The binder, a nanobody, covers a mixed surface on a bacterial nucleotidyltransferase domain-containing protein. A short, leucine-rich helix and the loop leading into it lie in the middle, with a pair of aspartates on one side and a strand, a proline-rich loop and another helix on the other. All structures here are computed, and every change in binding is a model's judgment of a predicted interface, with nothing measured.

Target sequence: MVDATVMSAIRAYLDQVREAGIHVSRAVLFGSHARGQGGPDSDIDLVVIAPEFDPRPDRELVRRLWRVRATSDSRIEPIAAGVRQWEREDGSALLELARREGVEVG

Starting nanobody: QVQLQESGGGLVQAGGSLRLSCAASGSITSNTTYGWYRQAPGKQRELVAVIYGQRTAYADSVKGRFTISRDNAKNTVYLQMDSLRPEDTAVYYCNANDVRVPSDVYWGQGTQVTVSS

Modelled complex:
């Protein structure tokens, strides 16, 4: 079970990402927090899924994700994924892990 | 931008060990994530192990038997395979991508591992 304060931090982050002009359709938490094993200093590994990242996000979009992280919760490690990319197996080992073990969040 | 070359495959008896290597060159950064996949004849390619940052993860079928590691000075990733079983027989592929932009996936050409009973 994911800790409620981690879920709140993620939702606040995603709201700020949306305010920054990225149309987040889905987000997936994986890693220790998704397994209920994360500590207060553990990274929050978060796949951010949006159509703007298809087929590949440009550097400005990636920088925007990291800028929002810097002003919200620095534990968040955002990973950009396109909607089509997420729906297809594309050979990304990290996204494959997130698909298998991740928890969809809001 | 990234070239990957696997080596270290071969024929080994069940219970034996092999160490696979994946030499990476090109646009390698600290954000580069590596995975090992395998594909047996007539089966889909499956994720075996991944290393990202200081963290690793494994498919359930290989946990406790396989270890992924890397040597950043050599830009090389390893898969130590112990307690090998005939069902581990496959072509093993290394792949890489940037952790922040995983859509840029690069693949090696593969190395054959055959485990005889």
């Amino acid at each position: 079970m994911v800790d409620a304060t981690v879920m709140s931090a993620i939702r606040a982050y995603l709201d700020q990402v949306r305010e920054a002009g990225i149309h987040v359709s889905r987000a997936v938490l994986f890693g220790s927090h998704a397994r209920g094993q994360g500590g207060p200093d553990s990274d929050i590994d978060l796949v951010v899924i949006a159509p703007e990242f298809d087929p590949r996000p440009d550097r400005e979009l990636v920088r925007r994700l990291w800028r929002v992280r810097a002003t919200s919760d620095s534990r968040i490690e955002p990973i950009a994924a396109g909607v089509r990319q997420w729906e297809r197996e594309d050979g990304s080992a990290l996204l494959e892990l997130a698909r298998r073990e991740g928890v969809e969040v809001g | 931008q990234v070239q990957l070359q696997e080596s270290g495959g071969g024929l080994v008896q069940a219970g034996g060990s092999l160490r696979l290597s994946c030499a990476a060159s090109g646009s390698i950064t600290s954000n580069t994530t590596y995975g090992w996949y395998r594909q047996a004849p007539g089966k889909q390619r499956e994720l075996v192990a991944v290393i990202y940052g200081q963290r690793t993860a494994y498919a359930d079928s290989v946990k406790g038997r396989f270890t992924i590691s890397r040597d950043n000075a050599k830009n090389t990733v390893y898969l130590q395979m112990d307690s090998l079983r005939p069902e581990d027989t496959a072509v093993y592929y290394c792949n890489a991508n940037d952790v922040r932009v995983p859509s840029d996936v690069y693949w090696g050409q593969g190395t054959q591992v055959t485990v005889s009973s």

Numbering runs sequentially along each chain, without an antibody scheme. Replaced residues are always the binder's, and the residues they touch are the target's. Each mutant is compared with the parent, the best design so far, which stays in place unless a mutant betters it.

The mutant T33F+A57I alters Thr33 in CDR1, which grazes Leu94, and Ala57 in CDR2, which rests on Leu97. It underperforms in silico. The model cannot place it with confidence, so crowding of the helix by either larger side chain is only a possibility.

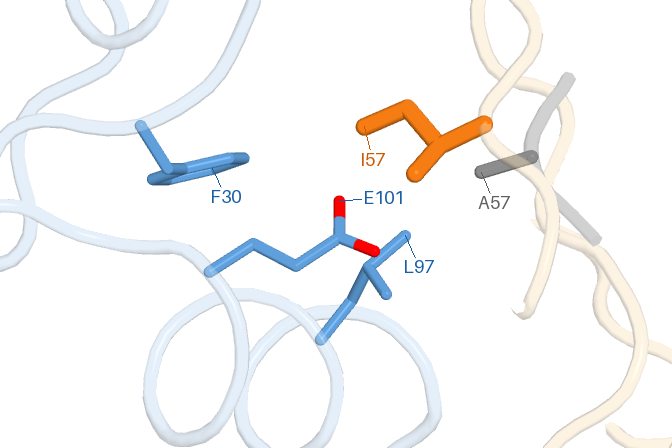
A57I beside the target's Phe30, Leu97 and Glu101, with the old side chain gray, the new one orange and target residues blue. Only one of the repeated predictions is pictured each time, with dashes for its possible hydrogen bonds; the text follows the consensus of the predictions, so the two can differ.

In G35L+Y52E, the glycine of CDR1 lies just within reach of Ala93, while the tyrosine of CDR2 sits against Phe30, Leu94 and Leu97. The result is a large predicted loss. No reliable pose emerges, but a carboxylate would plausibly suit that hydrophobic patch poorly, especially with the target's Asp45 nearby.

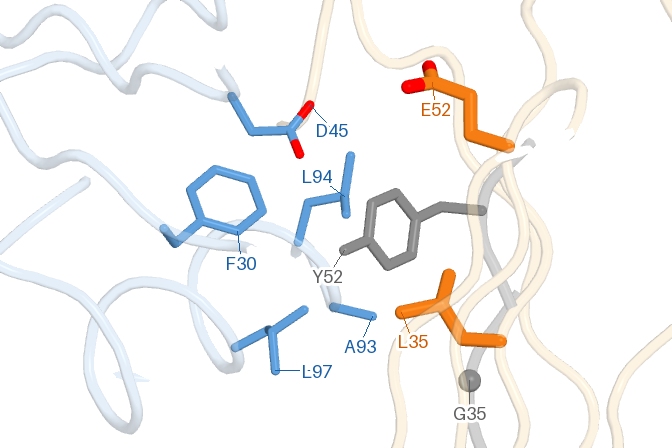
Y52E and G35L with the target's Phe30, Asp45, Ala93, Leu94 and Leu97.

V50A+P102I replaces a CDR2 valine touching Ala93 and a CDR3 proline nestled against Ile79 and Leu95. The pair is predicted to impair binding. Its pose is uncertain, though less nonpolar contact or a looser CDR3 could contribute.

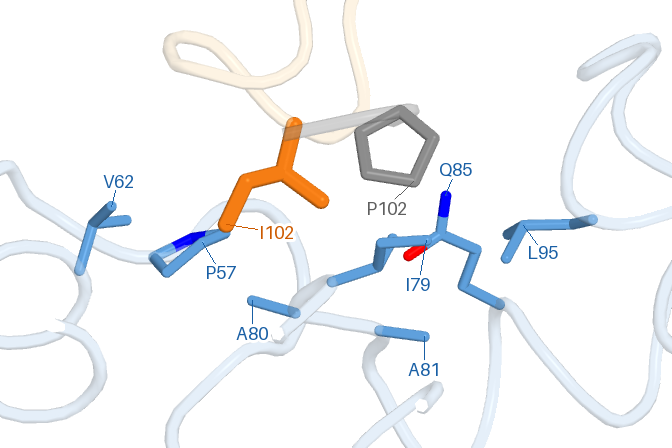
P102I laid onto the parent's pose, near the target's Ile79, Ala80 and Leu95.

R55K+V99A changes the CDR2 arginine that forms salt bridges with Asp43 and Asp45, and a CDR3 valine that leans on Leu94. This mutant outperforms by a wide margin in silico and becomes the parent. Lysine keeps both salt bridges, while alanine only brushes Ile79 and Leu94. These contacts do not explain the gain, and neither replacement can be credited alone.

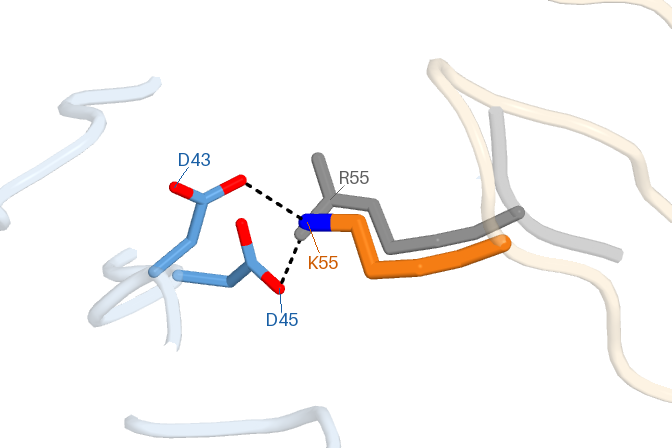
R55K with the target's Asp43 and Asp45.

G35F+A57V enlarges Gly35, at the edge of Ala93, and Ala57, on Leu97. Predicted binding is severely impaired, and no trustworthy pose is found. Both mutants with bulk at position 35 fare badly, suggesting little room there, although each carries a second replacement.

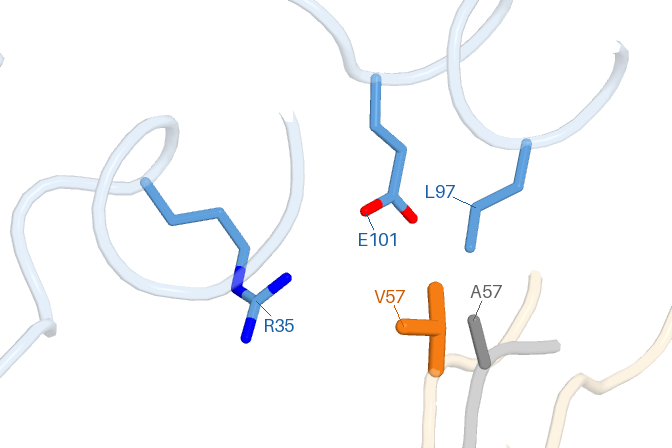
A57V near the target's Arg35, Leu97 and Glu101.

In V50Y+S103M, the valine contacts Ala93, and the CDR3 serine lies against Arg56 and hydrogen-bonds to Gln85. There is a predicted loss. Methionine touches Arg56, Pro57 and Gln85 but lacks the hydrogen bond. The new tyrosine spreads over Ala93, Leu94 and Leu97, while the binder's Tyr52 loses its hold on Phe30, Leu94 and Leu97, so the two rings probably compete for one patch.

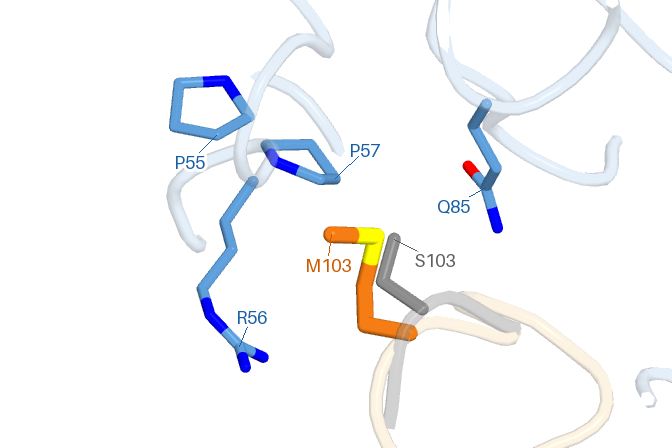
S103M among the target's Pro55, Arg56, Pro57 and Gln85.

Y52F+A57Y removes the hydroxyl from the ring covering Phe30, Leu94 and Leu97, and exchanges the alanine that also meets Leu97. The mutant underperforms in silico. Phenylalanine retains Phe30 and Leu94, but of the two rings only the new tyrosine reaches Leu97. Bulk at position 57 may keep its neighbor from settling fully.

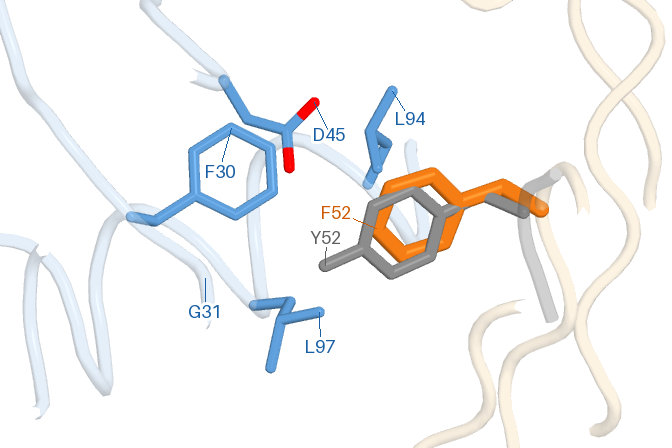
Y52F with the target's Phe30, Asp45, Leu94 and Leu97.

V50G+Y52H shrinks both the valine on Ala93 and the tyrosine on Phe30, Leu94 and Leu97. A steep predicted loss follows. Glycine scarcely reaches the helix, histidine keeps only Leu94, and the binder's Arg100 loses a backbone hydrogen bond to the target's Ala80. The hydrophobic patch is probably left too thinly covered.

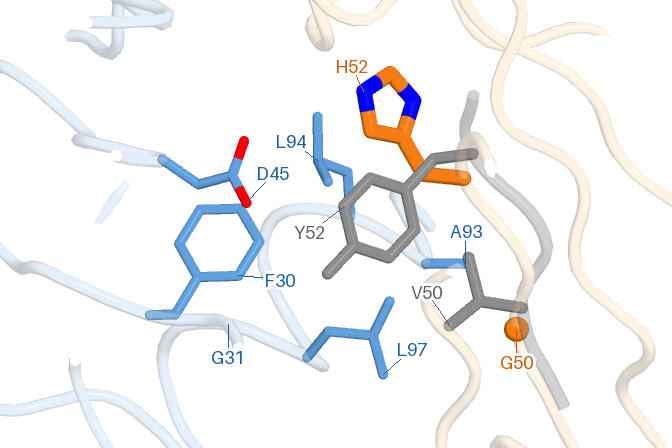
Y52H and V50G facing the target's Phe30, Ala93, Leu94 and Leu97.

A59Y+S103N replaces a CDR2 alanine that skims the target's Arg100, and the serine that engages Arg56 and Gln85. Predicted binding is essentially unchanged, and the parent stays. Tyrosine now lies against that arginine, and asparagine keeps the serine's contacts while adding a hydrogen bond to the Pro55 backbone. The binder's Asp104 loses some contact with Arg56, perhaps offsetting these additions.

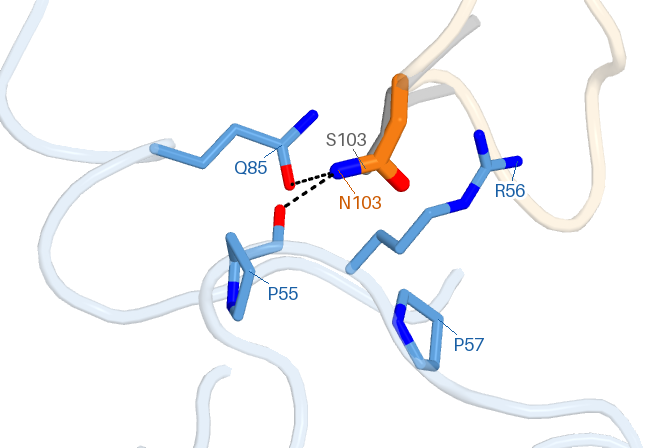
S103N with the target's Pro55, Arg56, Pro57 and Gln85.

A99W+P102H acts on CDR3, where the alanine lightly touches Ile79 and Leu94 and the proline contacts Ile79 and Leu95. It matches the parent in silico and is not kept. Tryptophan reaches Trp66, Ile79 and Leu94, and histidine shifts to Pro57 and Ala80, bonding to the latter's backbone. Hydrogen bonds from the binder's Tyr37, Asn97 and Arg100 to Ala93, Ser92 and Ala80 disappear, so new contacts seem merely to be traded for old.

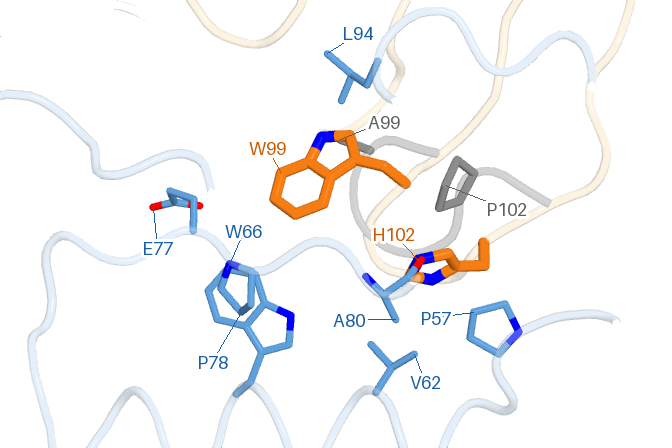
P102H and A99W, with the parent laid onto the new pose, near the target's Pro57, Trp66, Ala80 and Leu94.

N97F+V101L exchanges a CDR3 asparagine hydrogen-bonded to Ser92 and a valine set against Arg56, Pro57 and Val62. These replacements are predicted to impair binding. Phenylalanine touches Ser92 and Leu94 but cannot make the bond, and leucine has only a glancing contact with Arg59. The binder's Pro102 leaves Ile79 and Leu95, and the backbone bond to Ala80 breaks, suggesting that the loop has slipped.

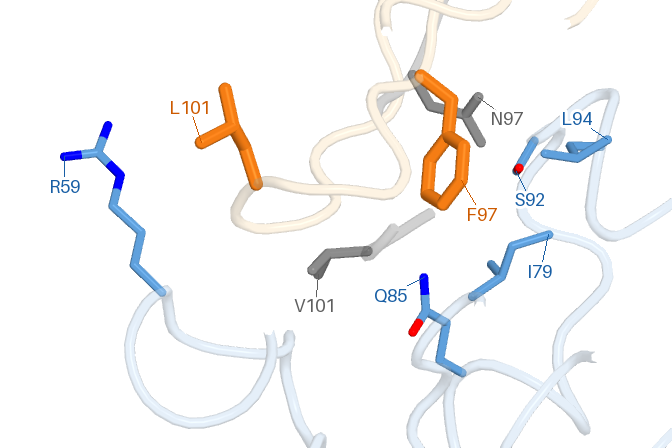
V101L and N97F, with the parent laid onto the new pose, near the target's Arg59, Ser92 and Leu94.

A57G+S103V replaces the alanine on Leu97 and the serine that meets Arg56 and Gln85. It brings a predicted gain and becomes the parent. Glycine hardly touches Leu97, and valine keeps Arg56 while giving up the serine's hydrogen bond. Elsewhere, the backbone of the binder's Pro102 bonds to Gln85, and its Lys63 forms a salt bridge with the target's Glu101. Smaller bulk at position 57 may let the nanobody seat better, though the replacements are not tested apart.

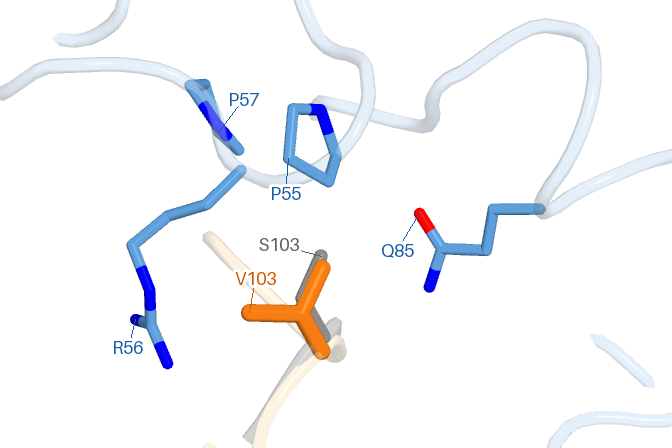
S103V beside the target's Pro55, Arg56, Pro57 and Gln85.

In N95L+V101I, the CDR3 asparagine hydrogen-bonds to the Gly91 backbone and the valine touches Pro57 and Val62. The mutant underperforms badly in silico. Isoleucine preserves the valine's contacts, but leucine rests on Ala93 with no hydrogen bond. The binder's Tyr37 also loses its bonds to Gly91 and Ala93, and its Asn97 the bond to Ser92. Collapse of this polar network is the likelier cause.

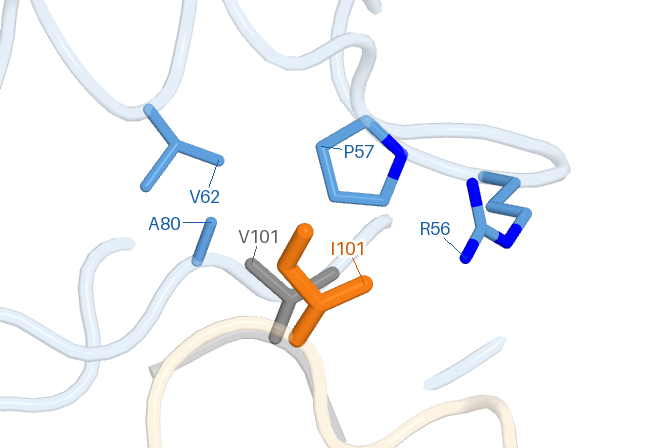
V101I with the target's Arg56, Pro57, Val62 and Ala80.

T33S+Y52W changes the threonine that grazes Leu94 and the tyrosine over Phe30, Leu94 and Leu97. It is predicted to improve binding and is carried forward as the parent. Serine remains marginal, whereas tryptophan covers all three hydrophobic residues and also touches and hydrogen-bonds to Asp45. The binder's Val50 gains Leu94, and its Lys55 fits more closely against both aspartates. An indole, broad and bearing a hydrogen-bond donor, plausibly suits a nonpolar patch with an acidic rim, although serine may contribute.

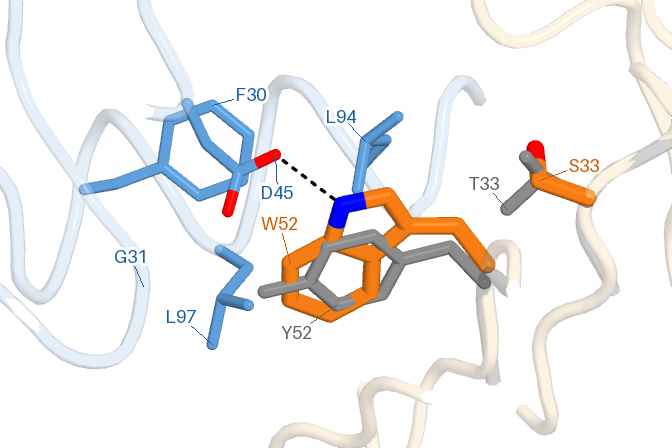
Y52W and T33S with the target's Phe30, Asp45, Leu94 and Leu97.

W52Y+P102A replaces that tryptophan, which spans Phe30, Asp45, Leu94 and Leu97, and the proline on Ile79 and Leu95. The outcome is a predicted loss. Tyrosine also bonds to Asp45 but misses Leu97. Alanine keeps Leu95 and the Gln85 bond and gains a backbone bond to Ala80, yet loses Ile79, while the binder's Asn97 releases Ser92. Reduced nonpolar coverage may matter at both sites.

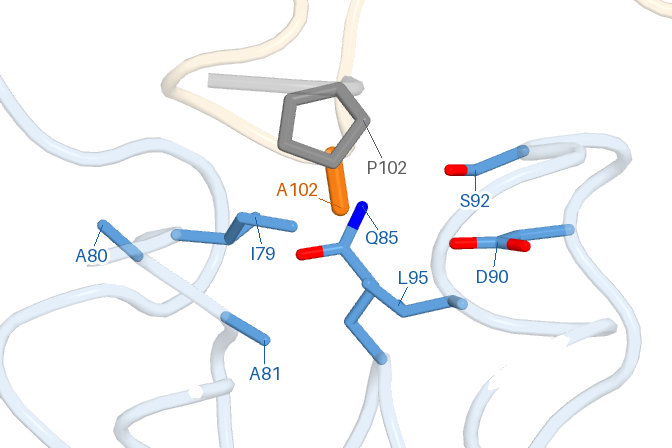
P102A among the target's Ile79, Ala80, Gln85 and Leu95.

W52L+R100F exchanges the same tryptophan and the CDR3 arginine that lies on Trp66 and bonds, backbone to backbone, with Ala80. The pair is predicted to impair binding sharply. Leucine retains only a faint touch on Leu94. Phenylalanine meets Val62 and Trp66 without the backbone bond, and the salt bridge to Glu101 is gone. Hydrophobicity alone seems insufficient at position 52, though both replacements may share the blame.

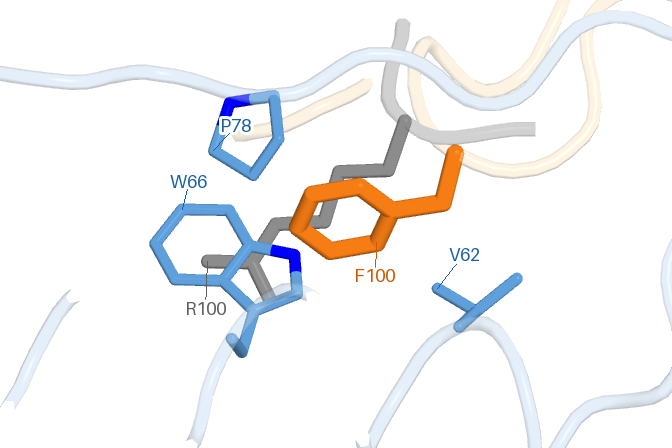
R100F near the target's Val62, Trp66 and Pro78.

T56K+R100K places lysines at a CDR2 threonine that brushes Arg35 and at the arginine engaging Trp66 and Ala80. Predicted binding holds steady, and the parent is retained. Lys56 stays peripheral, while Lys100 preserves both the Trp66 contact and the backbone bond. Either long, basic side chain appears to serve.

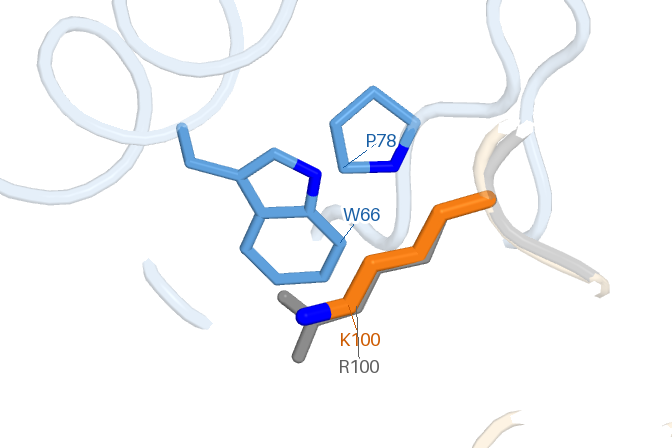
R100K with the target's Trp66 and Pro78.

G57T+V103F enlarges the glycine that skims Leu97 and the valine against Arg56. This mutant underperforms in silico. Phenylalanine touches Phe53, Pro55, Arg56, Pro57, Ala81 and Gln85. Threonine meets Leu97, but the binder's Leu47 and Val50 both lose it. Bulk at position 57 may again disturb the fit on the helix, and the extra contacts in CDR3 do not compensate.

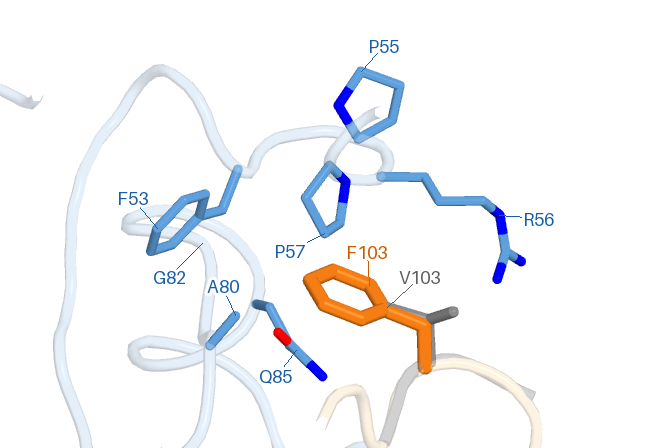
V103F among the target's Phe53, Pro55, Arg56, Pro57 and Gln85.

The best design overall carries T33S+Y52W+R55K+A57G+V99A+S103V. It far outperforms the starting nanobody in silico, and its interface is predicted with confidence.

Final nanobody: QVQLQESGGGLVQAGGSLRLSCAASGSITSNTSYGWYRQAPGKQRELVAVIWGQKTGYADSVKGRFTISRDNAKNTVYLQMDSLRPEDTAVYYCNANDARVPVDVYWGQGTQVTVSS

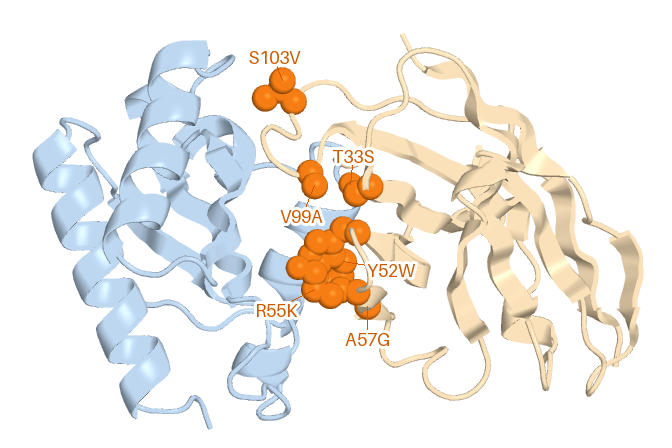
The whole final complex, with the target pale blue, the binder pale orange and side chains that differ from the start as orange spheres.

The predictions favor a binder that covers the target's Phe30, Leu94 and Leu97 with a large aromatic at position 52, preferably tryptophan, which also bonds to Asp45. The binder's Leu47 and Val50 complete the nonpolar cover of the helix. Position 55 supplies a positive charge for Asp43 and Asp45, while the binder's Lys63 and Asp104 pair with the target's Glu101 and Arg56. Its Tyr37, Asn95 and Asn97 provide hydrogen bonds to the target's stretch from Gly91 to Ala93. In CDR3, the model favors arginine or lysine at 100 against Trp66, valine at 101 against Pro57 and Val62, proline at 102 on Ile79 and Leu95, and a compact residue at 103.

Because the replacements come in pairs, the cautions are inferences. The predictions argue against bulk at binder positions 35 and 57, a ring at 50, a smaller or acidic residue at 52, and hydrophobic substitutes for the two asparagines. Added contacts bring no predicted benefit here when they come at the cost of the hydrogen bonds and packing already in place.